Student: The target is fluoroacetyl-CoA thioesterase from Bacillota: MEELKVGTSFEKKFFVNKEDTALALGSGGEAVLATPRLVAWMENTAFEGVETTQPDNSTTVGTFIELKHLSASPVGVEIRIKATLVSIEKRALNFDIDAWDSVEKIGEAIHQRFIVDKARFNEKVAKKLETNL

The starting antibody Fv is: VH: EVQLVQSGAEVKKPGESLKISCKGSGYTFSLYYVGWVRQMPGKGLEWMGMIFPGNSETYYSEKFKVQVTISADKSISTAYLQWSSLKASDTAMYYCAKIRFSISEGSGYWGQGTLVTVSS VL: DIVMTQTPLSLSVTPGQPASISCRSSQSLLDNNGYNFAHWYLQKPGQSPQLLIYETSNRVSGVPDRFSGSGSGTDFTLKISRVEAEDVGVYYCMQFHDLLFTFGQGTKVEIK

How does it sit?

Tutor: It lies across the target's strands. I mark binder residues HC (heavy chain) or LC (light chain), numbering each chain sequentially. HC R100 forms salt bridges with target D96 and D98, HC Y33 and F101 rest against target V86, and HC L31 and Y32 cover target I110. LC E55 pairs with target K82. All structures and binding effects here are computed estimates, untested by experiment.

Student: What does the first step, HC F101->L, do?

Tutor: This CDR-H3 phenylalanine touches target V6, G7, T84 and V86, and its backbone hydrogen-bonds to target D96. The mutation brings a large predicted gain and is carried forward. Leucine keeps only the V86 contact. LC Y54 and L99 gain contacts with target W100 and V6 respectively, while HC L31, F52 and N55 lose some of theirs. The smaller side chain may let the light chain settle closer.

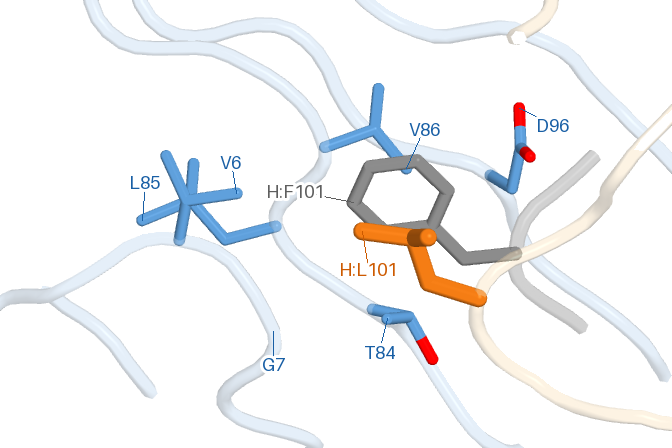
HC F101->L near target V6, T84 and V86, with the old side chain gray, the new one orange and target residues blue. Throughout, dashed lines are the polar contacts of just the one model drawn; some don't hold up in repeat predictions, and the text doesn't count them.

Student: And HC R100->T?

Tutor: This CDR-H3 arginine pairs with target D96 and D98, though it lies near the positive target K105. Threonine ranks far lower. No reliable pose emerges, but a short, neutral side chain presumably cannot serve that acidic patch.

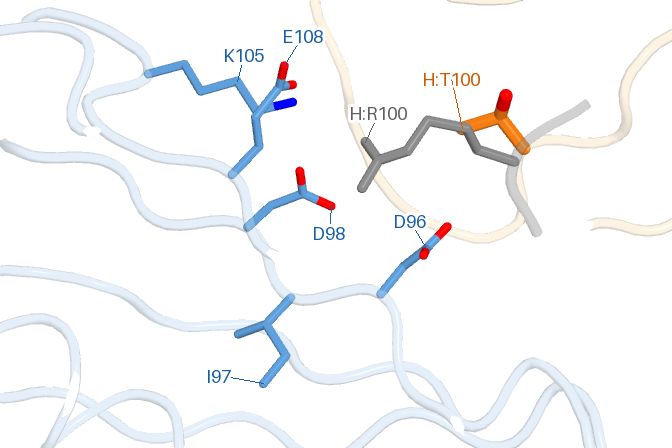
HC R100->T near target D96, D98 and K105.

Student: What about HC S102->G, in the same loop?

Tutor: The serine only grazes target K82, T84 and D98. Glycine underperforms badly in silico. It still brushes T84 and D98, so the contacts explain little; perhaps the loop becomes too flexible.

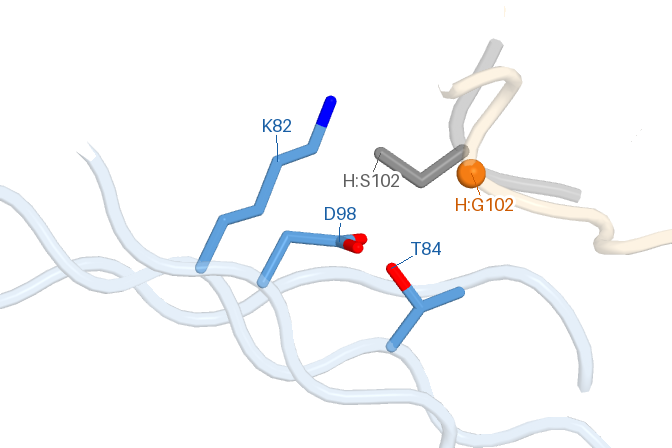
HC S102->G beside target K82, T84 and D98.

Student: How does LC L99->E fare?

Tutor: This CDR-L3 leucine leans on target V6. The predicted loss is large, and the variant's placement is uncertain. A charge is probably a poor partner for that nonpolar valine.

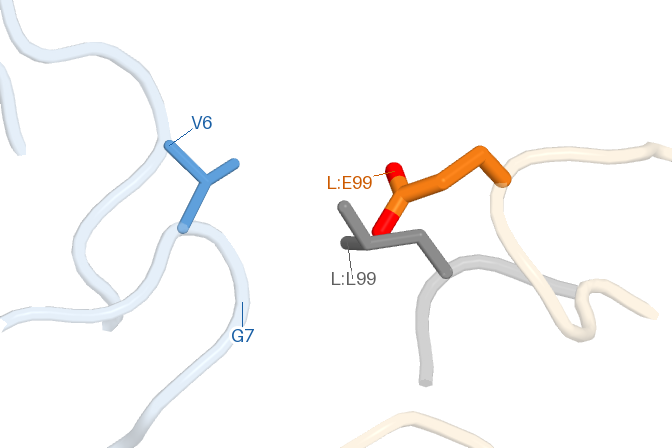
LC L99->E with target V6 and G7.

Student: And HC Y33->V?

Tutor: From CDR-H1, the tyrosine lies against target V86 and hydrogen-bonds to its backbone. Valine ranks far below the best design so far, with no dependable pose. It lacks both the reach and the hydroxyl, and either could matter.

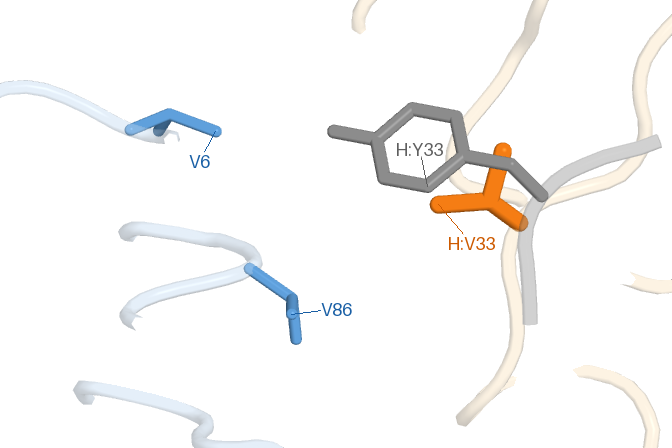
HC Y33->V near target V6 and V86.

Student: What happens with HC F52->K?

Tutor: This CDR-H2 ring covers target V86 and S87. Lysine gives a large predicted loss. The complex cannot be modelled with confidence, but a flexible, charged chain likely makes a poor substitute for a flat, nonpolar face.

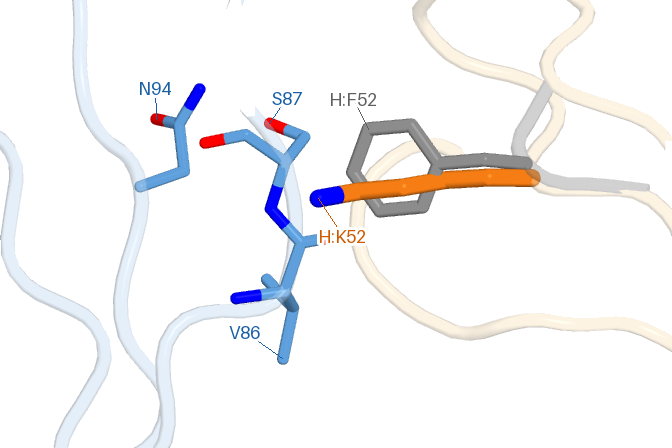
HC F52->K laid onto the earlier design's pose, with target V86, S87 and N94.

Student: What about HC L31->F/E57->Q together?

Tutor: HC L31, in CDR-H1, touches target I110, while HC E57, in CDR-H2, has no lasting partner. The pair ranks higher and becomes the best design so far. Phenylalanine spans target F64 and I110, glutamine stays unengaged, and HC S102 gains a hydrogen bond to target K82. Fuller hydrophobic coverage is a plausible reason, but neither mutation is tested alone, so neither can take the credit.

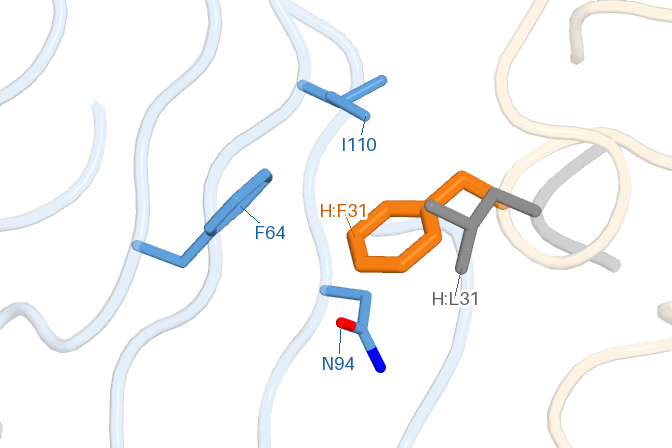
HC L31->F near target F64, N94 and I110.

Student: And next door, HC Y32->W?

Tutor: The tyrosine rests on target I110. Tryptophan underperforms by a wide margin in silico. It touches the same residue, so the contacts offer no explanation, though its bulk might disturb the loop.

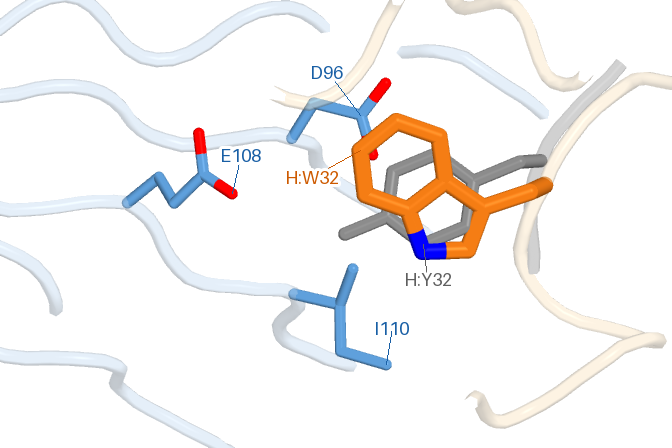
HC Y32->W with target D96, E108 and I110.

Student: What does HC S102->R do?

Tutor: The serine now hydrogen-bonds to target K82. Arginine ranks far lower and yields no trustworthy pose. A long, positive side chain may crowd the site and repel that lysine.

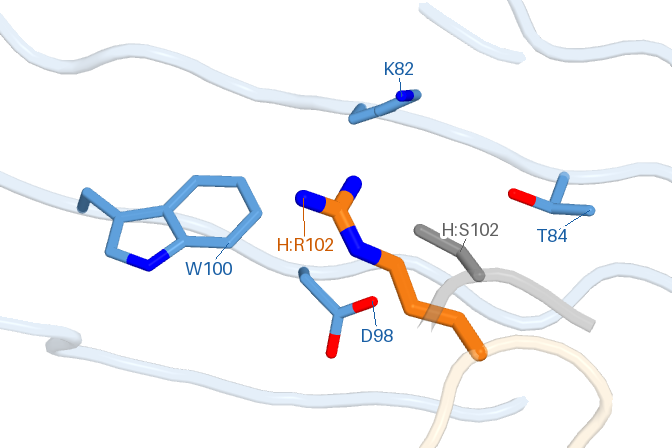
HC S102->R among target K82, T84, D98 and W100.

Student: And HC S102->N?

Tutor: Starting from the same serine bond to target K82, this step ranks about level, so serine stays. Asparagine lies against K82 and hydrogen-bonds to target T84 and the backbones of K82 and D96, while HC S104 gains a bond to target D98. A compact polar residue seems to fit, although the added bonds bring no predicted gain.

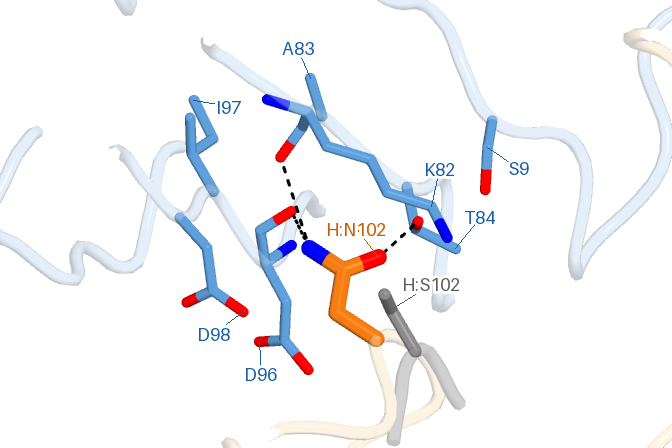
HC S102->N near target K82, T84 and D96.

Student: How about LC E55->S?

Tutor: This CDR-L2 glutamate forms a salt bridge with target K82. The result is a large predicted loss. Serine finds no stable partner, and HC S102 trades its bond to K82 for one to target D98, among other shifts. The charge pair probably helps anchor the light chain.

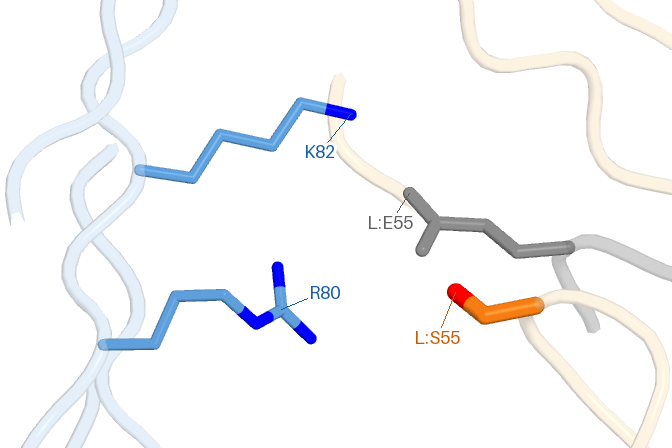
LC E55->S beside target R80 and K82.

Student: What comes of LC F37->Q?

Tutor: This CDR-L1 phenylalanine makes only glancing contact with target K82. Glutamine outperforms it in silico and is kept. Its own contact remains marginal, but LC N33 and Y35 now rest against target E11. LC N33 also loses a hydrogen bond to the backbone of target S9, and LC D31 comes near the similarly charged E11. The benefit may be indirect, through a repositioned loop.

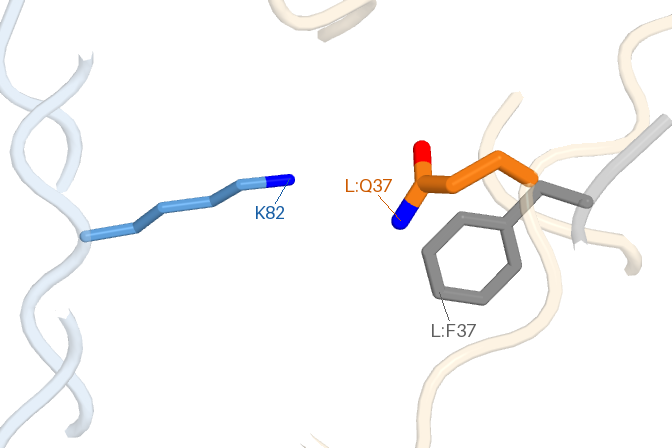
LC F37->Q beside target K82.

Student: And HC Y32->N?

Tutor: The tyrosine still sits on target I110. Asparagine ranks lower. It makes no sustained contact, HC F31 shifts from target F64 to N94, and HC R100 loses a salt bridge to target E108. Taken with tryptophan, this suggests that tyrosine's size and shape suit the position.

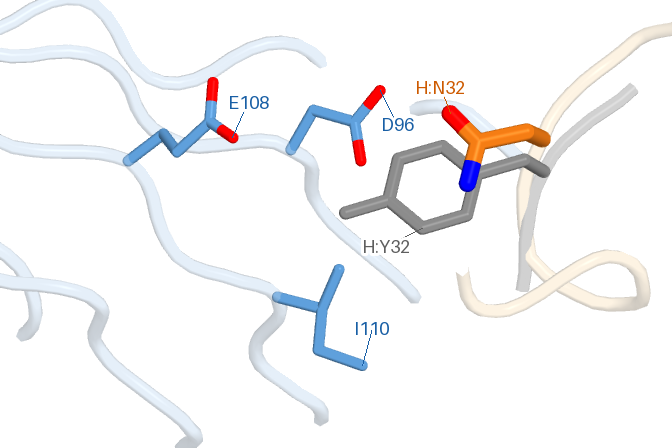
HC Y32->N near target D96, E108 and I110.

Student: What does HC S102->N do with LC Q37 in place?

Tutor: Here serine both touches and hydrogen-bonds to target K82. The ranking is again essentially unchanged, and serine is retained. Asparagine preserves those contacts and adds a bond to target D98, consistent with a site that accepts either small polar residue.

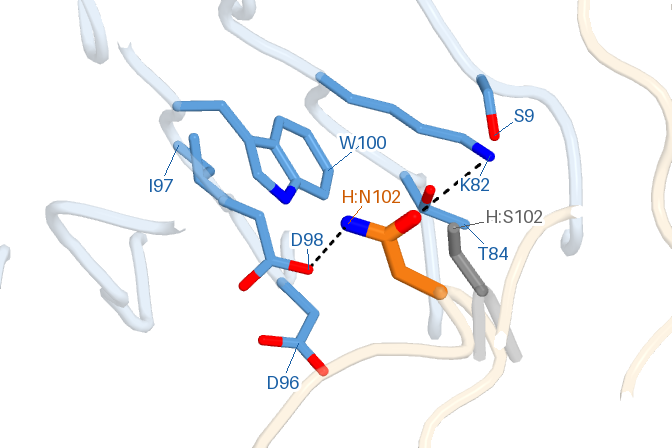
HC S102->N with target K82, T84 and D98.

Student: And LC E55->D?

Tutor: The glutamate now pairs with both target R80 and K82. Aspartate gives a clear predicted loss. It holds neither salt bridge, and LC Y54 loses its packing against target W100, although HC T28 picks up target E66 and I110. The charge is unchanged, so reach appears to matter too.

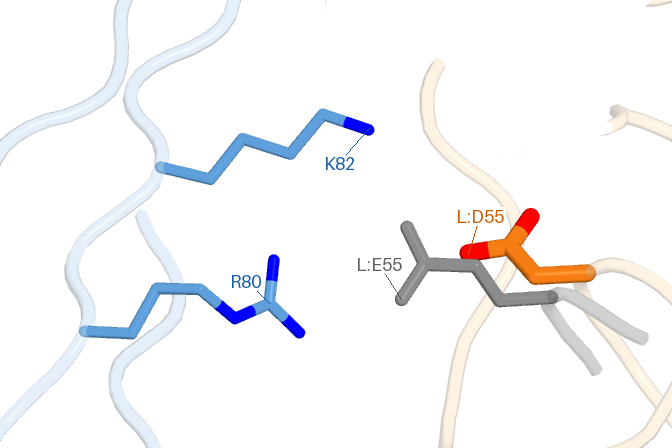
LC E55->D near target R80 and K82.

Student: Which design ranks highest overall?

Tutor: The one carrying HC L31->F/E57->Q/F101->L and LC F37->Q. It ranks far above the start, and its interface is predicted with moderate confidence: VH: EVQLVQSGAEVKKPGESLKISCKGSGYTFSFYYVGWVRQMPGKGLEWMGMIFPGNSQTYYSEKFKVQVTISADKSISTAYLQWSSLKASDTAMYYCAKIRLSISEGSGYWGQGTLVTVSS VL: DIVMTQTPLSLSVTPGQPASISCRSSQSLLDNNGYNQAHWYLQKPGQSPQLLIYETSNRVSGVPDRFSGSGSGTDFTLKISRVEAEDVGVYYCMQFHDLLFTFGQGTKVEIK

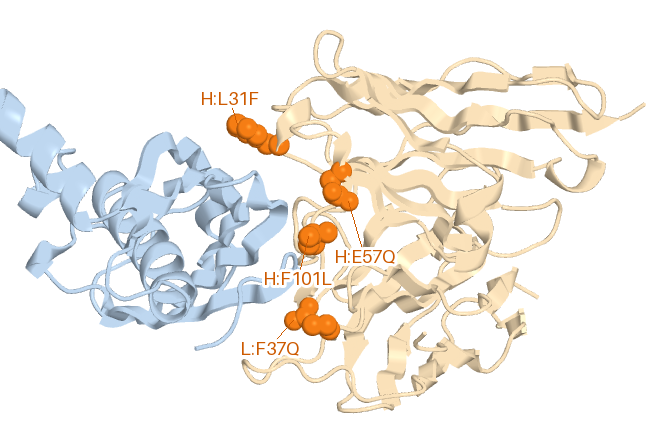
The final complex, with the target pale blue, the binder pale orange and side chains that differ from the start as orange spheres.

Student: So what does this target want from a binder?

Tutor: The predictions favor long, complementary charges: arginine at HC 100 for target D96, D98 and E108, and glutamate at LC 55 for target R80 and K82. Around target V86 they favor tyrosine at HC 33, phenylalanine at HC 52 and leucine over phenylalanine at HC 101, with leucine at LC 99 against target V6. Target I110 is best served by tyrosine at HC 32, and possibly by phenylalanine at HC 31, whose evidence comes only from a paired mutation. HC 102 does best small, neutral and polar, and glutamine is preferred to phenylalanine at LC 37.

They argue against shortening or neutralizing the salt-bridging residues, putting charges on the nonpolar contacts, replacing either CDR-H1 tyrosine at HC 32 and 33 with a small residue, enlarging HC 32, and placing glycine or arginine at HC 102.